Side-chain changes in a minibinder against a VapC45 PIN-like domain

The binder covers a largely helical surface of the VapC45 PIN-like domain-containing protein from Alphaproteobacteria. Two stretches of the target chain meet there, presenting alanines, leucines, an isoleucine and a methionine alongside charged lysine and glutamate side chains.

Target sequence: MKVLIDENLPPALAKALHALFNGDHEVVHLRARFGPGVSDREWIEELSAEGLWIVISGDRRITRNRVEYAAFRKSRLVGFFLSKGLYKAPLIKQMERILALWGAIEAQSGLVAGGAMFLLPMKSTKLEQLK

Starting binder sequence: MSKLYKKYFKLIAKLEEKFKDDKEAMKLTLLIKAAFLLAIAEFEEDTPSTDDEELKQYADKWYEAFKENFKKEGYKATKDVVDFIDKELN

This is the structural model for those sequences.
């Protein structure tokens, strides 16, 4: 998989996941790939043109802006958003949950249309699709 | 690659062999590997330094975070994994 870690999560998370998967998956942080100040529309459109990208994000801010939401919904991207409780949890707990759910993330990204969004839960092994 | 890098990855290999038949301990082994990789990533982001003493401070911070979080979460194998790590690091 090609995975983008959104700017609301630390660059260290992306680097650690990338190293941990050791070539099986590509994980990159938004700031490392695009630099500071890129608009959400710009990176969404660029990654969609490349193909299937997974986005992991700490919150659902892109659903609050009509332009960004519309761009995401028509993209090839699939989004996975931390639950509110998980976003507030320590980074090591966030890492634990991302790793525990990694198989489900990979399976869902291969089954759904682009623009789909899912919640990464604090405890459950099931992903909840978001509207 | 620093000497401390090699020490941590040798430790991970020993954990994987020791706990290969214990699913919960293997999950904790993966998470301690992730903690060391987080330490390395954070260290490299913060400074161009390659000093092993500075890297060790980041690794110790993340190891304490690992211990605190997974004792709270009730992972039964946490004690066995931590005891093994502490023995090997001495």
């Amino acid at each position: 998989m090609k995975v983008l870690i959104d700017e609301n999560l630390p660059p260290a998370l992306a680097k650690a996941l990338h190293a941990l998967f050791n070539g099986d998956h590509e994980v990159v942080h938004l700031r490392a790939r695009f630099g500071p100040g890129v608009s959400d529309r710009e990176w969404i459109e660029e990654l969609s043109a490349e193909g299937l990208w997974i986005v992991i994000s700490g919150d659902r801010r892109i659903t609050r802006n009509r332009v960004e939401y519309a761009a995401f919904r028509k993209s090839r991207l699939v989004g996975f958003f931390l639950s509110k409780g998980l976003y507030k949890a320590p980074l090591i707990k966030q890492m634990e949950r991302i790793l525990a759910l990694w198989g489900a993330i990979e399976a869902q990204s291969g089954l759904v249309a682009g623009g789909a969004m899912f919640l990464l839960p604090m405890k459950s092994t099931k992903l909840e699709q978001l509207k | 690659m620093s000497k401390l890098y090699k020490k941590y990855f040798k430790l991970i290999a020993k954990l994987e062999e020791k706990f290969k038949d214990d699913k919960e301990a293997m999950k904790l082994t993966l998470l301690i590997k992730a903690a060391f990789l987080l330490a390395i990533a954070e260290f490299e982001e913060d400074t161009p330094s390659t000093d092993d003493e500075e890297l060790k401070q980041y690794a110790d911070k993340w190891y304490e975070a690992f211990k605190e979080n997974f004792k709270k979460e009730g992972y039964k194998a946490t004690k066995d994994v931590v005891d093994f790590i502490d023995k090997e690091l001495n």

The 90-residue minibinder meets this surface mainly through its second and third helices. All structures and effects on binding described here are computed, and none is measured. Each variant makes one mutation in the running best, which is at first the starting design, and is compared with it.

Variant 1. What does Tyr75→Phe, in a loop of the binder, do to the prediction? Result: The ranking is about the same. Tyr75 forms a hydrogen bond to target Glu96, whereas phenylalanine lacks the hydroxyl and makes no lasting contact with the target. That bond seems to contribute little, and the running best keeps its tyrosine.

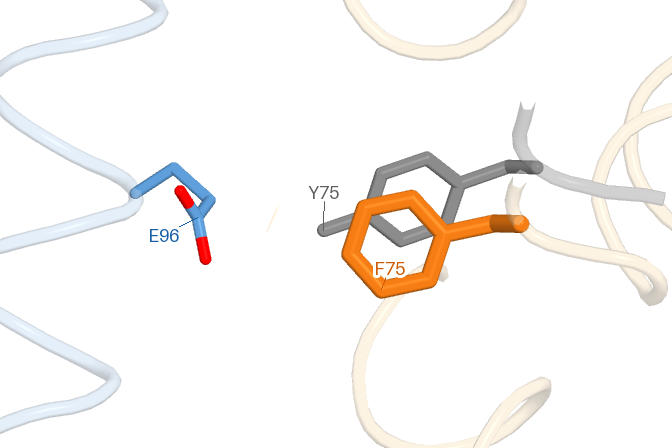
Binder Tyr75→Phe beside target Glu96, with the old side chain in gray, the new one in orange and the target residue in blue. Here and below, any dashes link polar atoms that lie close in one sampled model; a bond that most other predictions lack is treated as absent in the text.

Variant 2. How does the binder fare with Leu38→Gln in helix 2? Result: It is a much poorer predicted binder. Leucine lies against target Ala12, Ala16, Leu91 and Met95. Glutamine keeps Ala12 and Met95 and forms a hydrogen bond to the backbone of target Leu13, while binder Ala34 and Phe70 lose their packing. One hydrogen bond probably cannot repay the cost of placing a polar amide in this hydrophobic patch, and Leu38 stays.

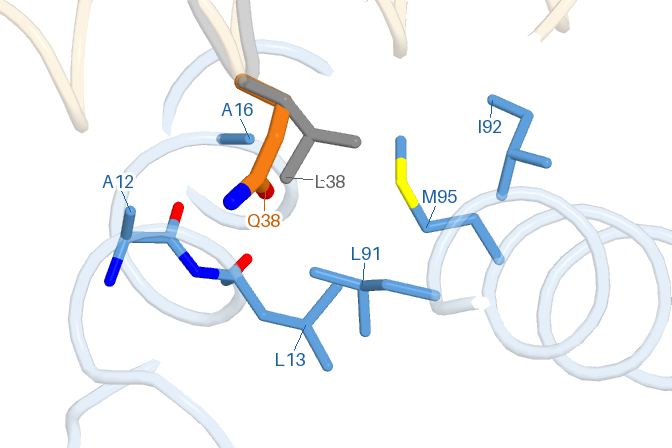
Binder Leu38→Gln among target Ala12, Leu13, Ala16, Leu91, Ile92 and Met95.

Variant 3. What follows from Trp62→Ala in helix 3? Result: The predicted effect is neutral, so the running best stands. Tryptophan rests on target Leu91, and alanine has no stable target contact. Removing so large a ring with so little effect suggests that this contact is dispensable.

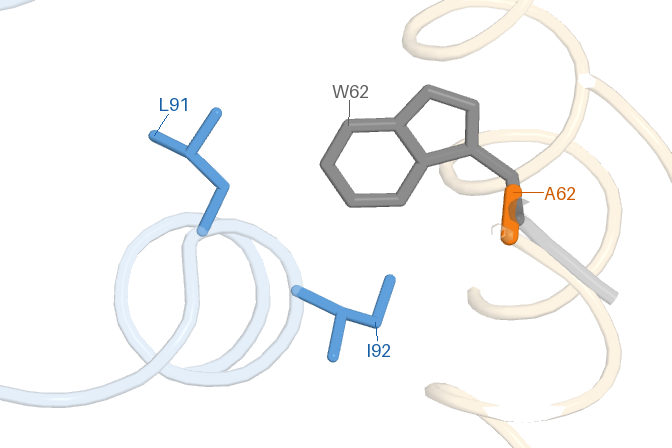
Binder Trp62→Ala near target Leu91 and Ile92.

Variant 4. Where does Lys33→Ile, in helix 2, rank? Result: It ranks far lower and is dropped. Lysine lies against target Leu20, presumably using the hydrocarbon part of its side chain. With isoleucine, the binder cannot be placed reliably on the target, so there are no trustworthy new contacts to explain the loss. A side chain that branches right beside the backbone may fit poorly here, but that is conjecture.

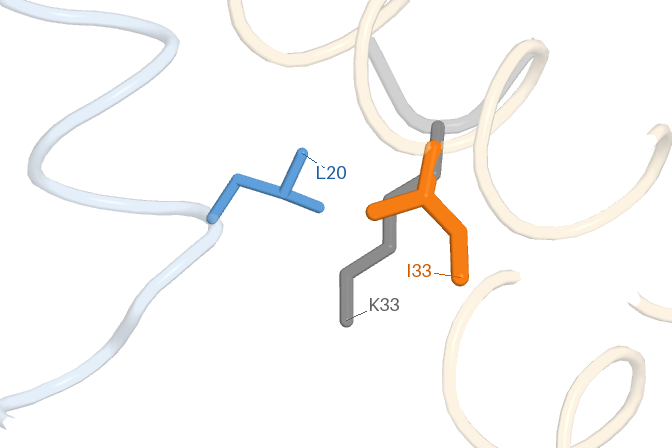
Binder Lys33→Ile with target Leu20.

Variant 5. How does the modelled interaction respond to Asn69→Asp in helix 3? Result: It gets weaker, and Asn69 is retained. Asparagine touches target Ile92, whereas aspartate touches target Lys93. Binder Phe70 also loses contact with Ile92, although binder Glu45 gains packing against target Lys15. A negative charge might suit Lys93, but reduced cover of Ile92, or repulsion from target Glu96 nearby, may outweigh that.

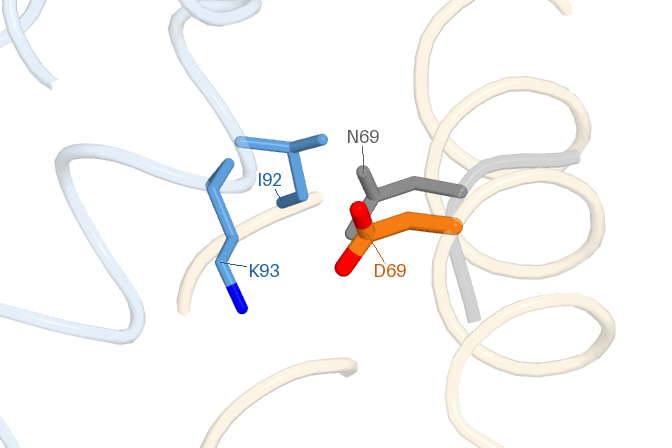
Binder Asn69→Asp beside target Ile92 and Lys93.

Variant 6. What is the predicted effect of Glu45→Gly in helix 2? Result: There is essentially none, and the running best is unchanged. Glutamate forms a salt bridge with target Lys15, which glycine cannot replace, and binder Phe70 loses its contact with target Ile92. The bridge may be worth little because water competes for charged groups at the edge of an interface.

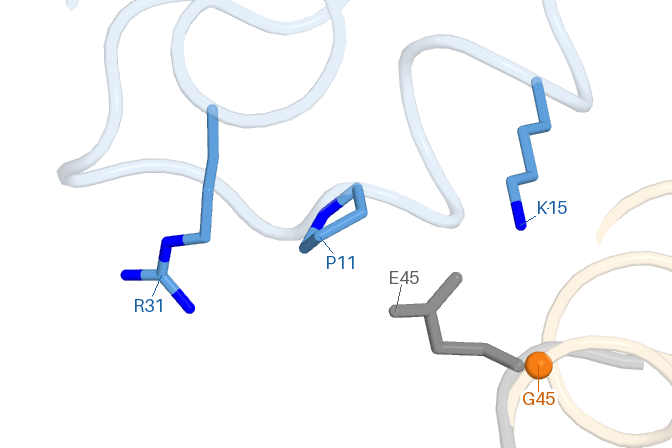
Binder Glu45→Gly with target Pro11, Lys15 and Arg31.

Variant 7. How does Ala35→Phe, in helix 2, compare with the running best? Result: This variant is a poorer predicted binder and is set aside. Alanine only grazes target Ile92, while phenylalanine presses against both Ile92 and Met95. The added contacts do not explain the decline, though the ring may crowd a space better suited to a small residue.

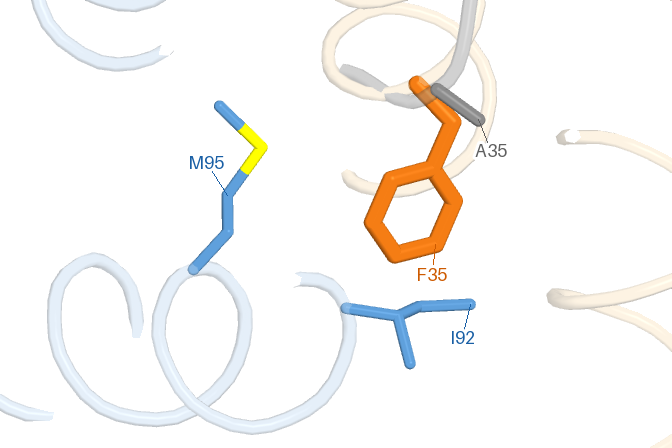
Binder Ala35→Phe near target Ile92 and Met95.

Variant 8. What happens with Lys27→Phe in helix 2? Result: The predicted effect is positive, and this variant becomes the running best. Lysine has no lasting target contact, but phenylalanine lies across target Glu96, Leu99 and Ala100. Binder Leu31 also reaches Leu99, while binder Phe70 lets go of target Ile92. The ring probably helps by extending the hydrophobic interface along the target helix.

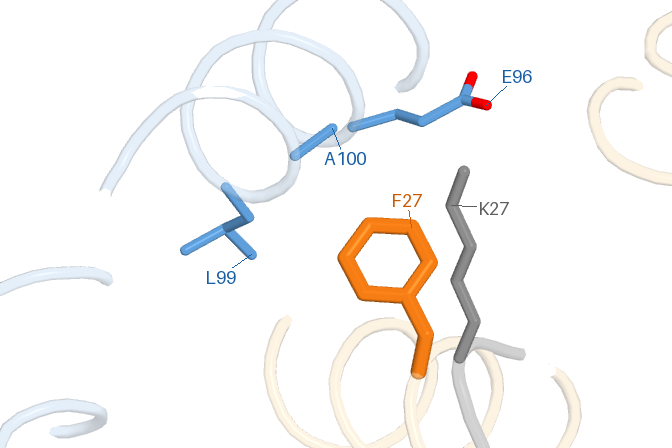
Binder Lys27→Phe with target Glu96, Leu99 and Ala100.

Variant 9. What does Leu37→Val, in helix 2, do to the ranking? Result: The design ranks lower, so Leu37 stays. Leucine spans target Ala16, Ala19 and Leu20, but valine reaches only Ala16. Binder Leu31, Ala34 and Ala41 also lose contacts. Both side chains are hydrophobic, so the likely problem is valine's shorter reach, perhaps together with its lower preference for helices.

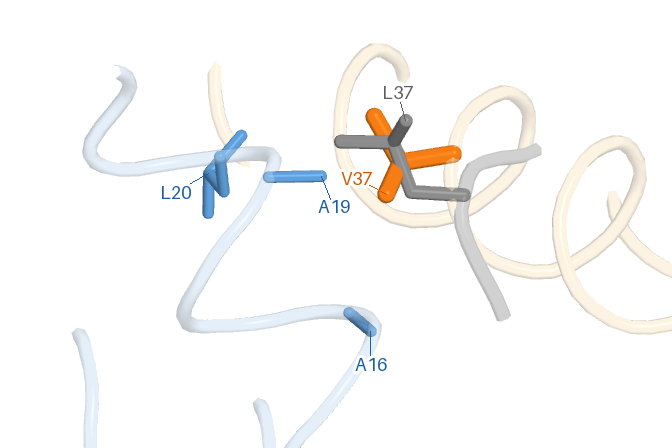
Binder Leu37→Val beside target Ala16, Ala19 and Leu20.

Variant 10. How does the binder fare with Phe27→Leu in helix 2? Result: The modelled interaction gets much weaker, and Phe27 is kept. Of the ring's target partners, Glu96, Leu99 and Ala100, leucine retains only Ala100. Binder Glu73 also stops packing against target Lys93. Hydrophobic character alone appears insufficient here, and a broad, flat ring may cover the surface in a way that neither leucine nor lysine does.

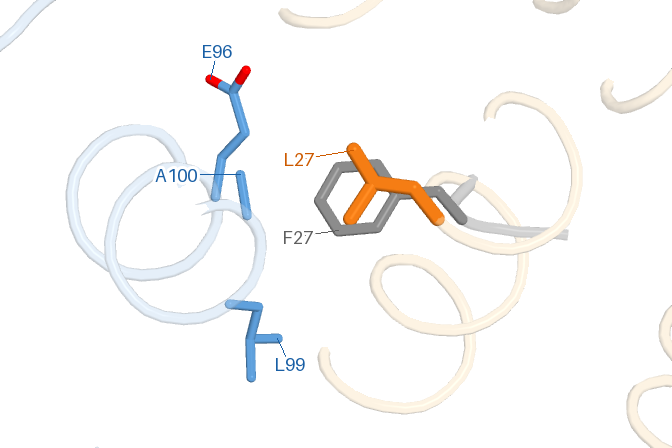
Binder Phe27→Leu with target Glu96, Leu99 and Ala100.

Variant 11. Where does Asn69→His, in helix 3, rank? Result: It is about level with the running best and is not carried forward. Histidine keeps asparagine's contact with target Ile92, adds Lys93 and Glu96, and forms a hydrogen bond to Glu96. Meanwhile, packing is lost between binder Leu31 and target Leu99, and between binder Glu73 and target Lys93. These gains and losses may cancel. Unlike aspartate, histidine also brings no negative charge to this spot.

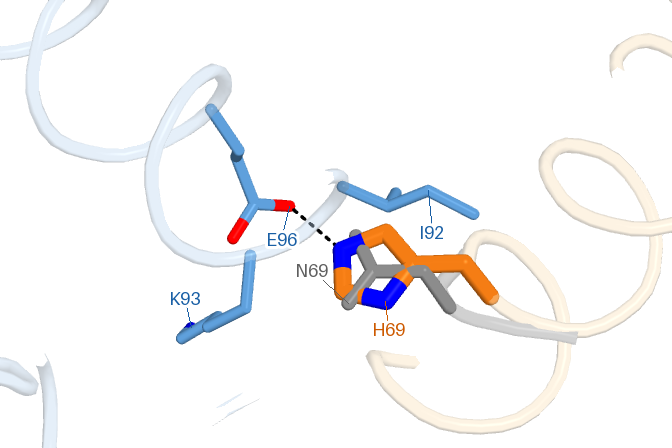
Binder Asn69→His near target Ile92, Lys93 and Glu96.

Variant 12. What follows from Lys33→Phe in helix 2? Result: The modelled interaction holds steady, and Lys33 remains. Phenylalanine rests on target Leu20 just as lysine does, and binder Leu38 gains contact with target Leu91. The positive charge therefore seems unnecessary, which points to shape as the more likely problem with isoleucine at this position.

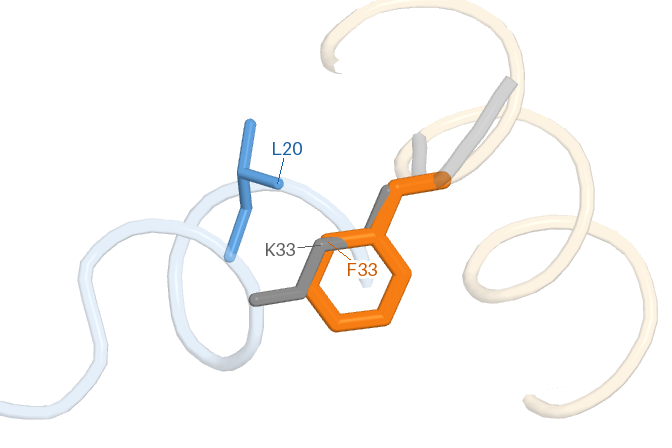
Binder Lys33→Phe beside target Leu20.

Variant 13. What is the predicted effect of Ala65→Val in helix 3? Result: It is roughly neutral, leaving the running best as it is. Alanine only brushes target Ile92, and valine sits against it more fully. Binder Leu38 and Phe70 gain contacts with target Leu91 and Ile92, respectively, while binder Leu31 loses target Leu99. There appears to be room for a slightly larger side chain, but little reward for it.

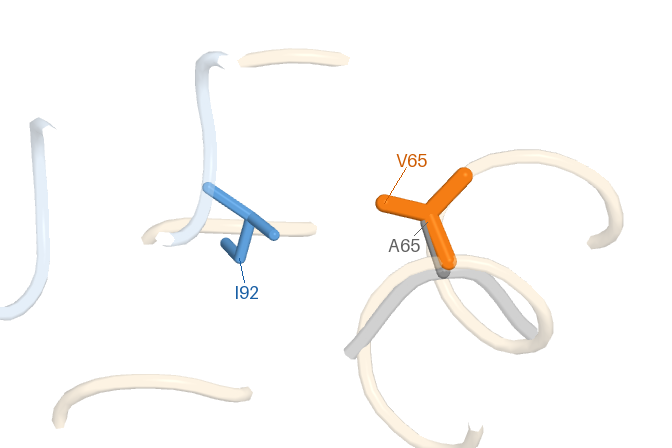
Binder Ala65→Val with target Ile92.

Variant 14. How does Tyr5→Gln, in helix 1, compare with the running best? Result: The variant is a better predicted binder, so Gln5 joins Phe27 in the running best. Neither tyrosine nor glutamine makes a stable contact with the target. Elsewhere, binder Leu38 gains target Leu91, binder Phe70 gains target Ile92, and binder Leu31 loses target Leu99. The same shifts accompany the neutral Ala65→Val, so the contacts do not explain the gain. An indirect effect on how the binder's helices sit together is possible.

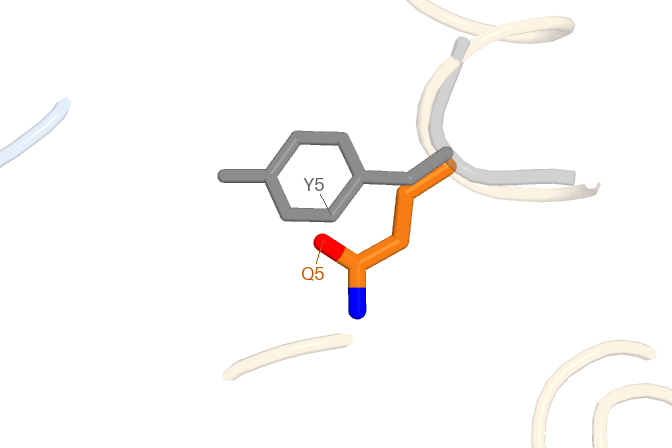
Binder Tyr5→Gln, with no target residue close enough to be drawn.

Variant 15. How does the modelled interaction respond to Phe70→Thr in helix 3? Result: It gets stronger, and Thr70 is carried forward with Gln5 and Phe27. Phenylalanine touches target Ile92 and Glu96, whereas threonine has no persistent target contact. However, binder Leu31 now packs against target Ile92 and Met95, and binder Asn69 forms a hydrogen bond to target Glu96. Removing the bulky ring plausibly lets these neighbours settle more closely onto the target.

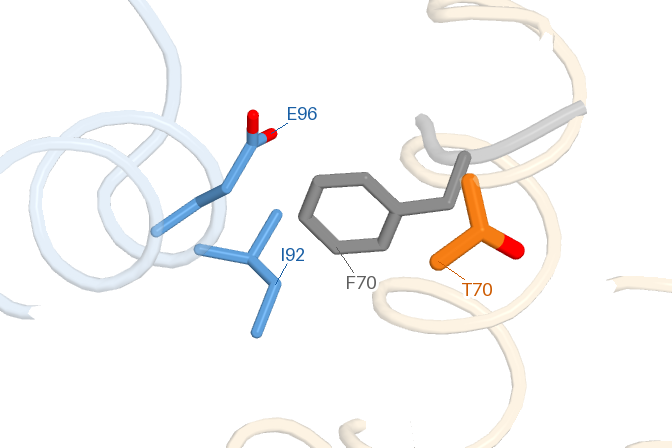
Binder Phe70→Thr near target Ile92 and Glu96.

Variant 16. What happens with Leu37→Tyr in helix 2? Result: The ranking hardly moves, and the running best keeps leucine. Tyrosine covers the same target residues, Ala16, Ala19 and Leu20. Taken with the valine variant, this suggests that the position needs enough length to span the patch, and that an aromatic ring adds nothing further.

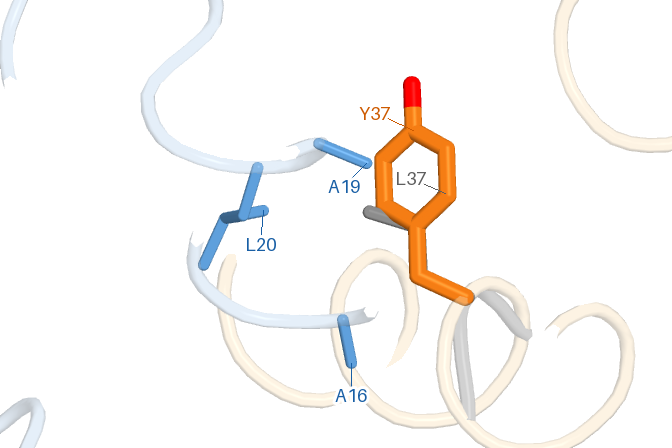
Binder Leu37→Tyr beside target Ala16, Ala19 and Leu20.

Variant 17. What does Leu38→Phe, in helix 2, do to the prediction? Result: It gives a comparable predicted binder and is not adopted. In the running best, leucine touches target Ala12, Ala16 and Met95. Phenylalanine keeps these and adds Pro10, Leu13 and Leu91, but binder Ala34 loses target Met95 and binder Trp62 loses target Ile92. Unlike glutamine, the ring preserves the site's hydrophobic character, though its bulk may trade neighbouring contacts for its own.

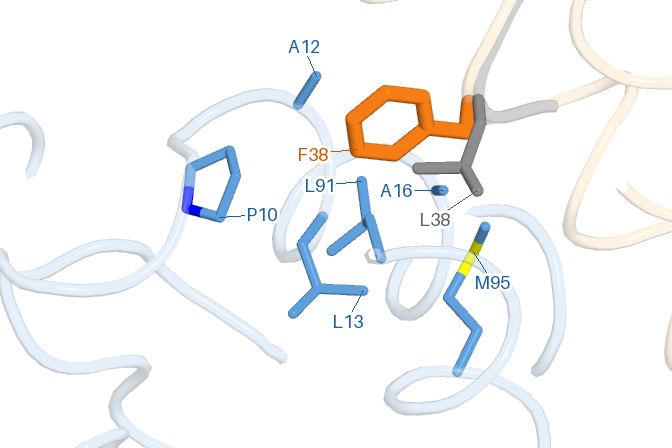
Binder Leu38→Phe among target Pro10, Ala12, Leu13, Ala16, Leu91 and Met95.

The best design overall is variant 15, which carries Tyr5→Gln, Lys27→Phe and Phe70→Thr. It ranks far higher than the starting design, and its interface is predicted with confidence.

Final binder sequence: MSKLQKKYFKLIAKLEEKFKDDKEAMFLTLLIKAAFLLAIAEFEEDTPSTDDEELKQYADKWYEAFKENTKKEGYKATKDVVDFIDKELN

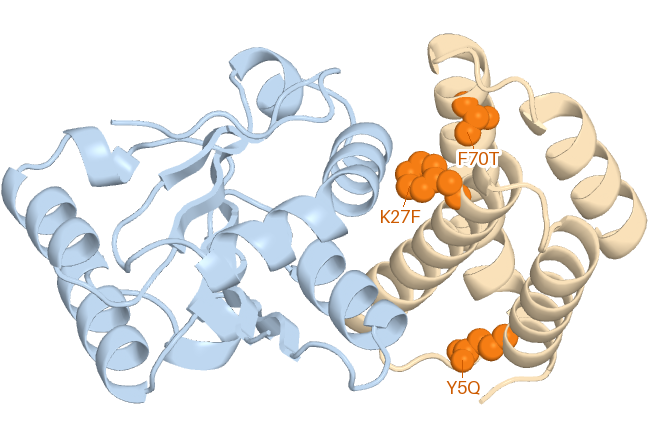
The whole final complex, with the target in pale blue, the binder in pale orange and the side chains that differ from the start as orange spheres.

Against this target, the predictions favor an interface carried by a hydrophobic face on binder helix 2. They prefer phenylalanine at position 27, lying over target Glu96, Leu99 and Ala100. Position 37 calls for a side chain long enough to span target Ala16, Ala19 and Leu20, such as leucine or tyrosine. Position 38 calls for a nonpolar one, leucine or phenylalanine, against target Ala12, Ala16 and Met95. Lysine or phenylalanine serves at position 33, beside target Leu20. Binder Leu30, Leu31, Ala34 and Ala41 complete this face, although no variant tests them.

Elsewhere in the binder, the predictions favor asparagine or histidine at 69, threonine over phenylalanine at 70, and glutamine over tyrosine at 5. They are largely indifferent to losing, one at a time, the contacts of binder Glu45, Trp62 and Tyr75. The binder substitutions they disfavor most are leucine at 27, isoleucine at 33 and glutamine at 38, followed by phenylalanine at 35, valine at 37 and aspartate at 69.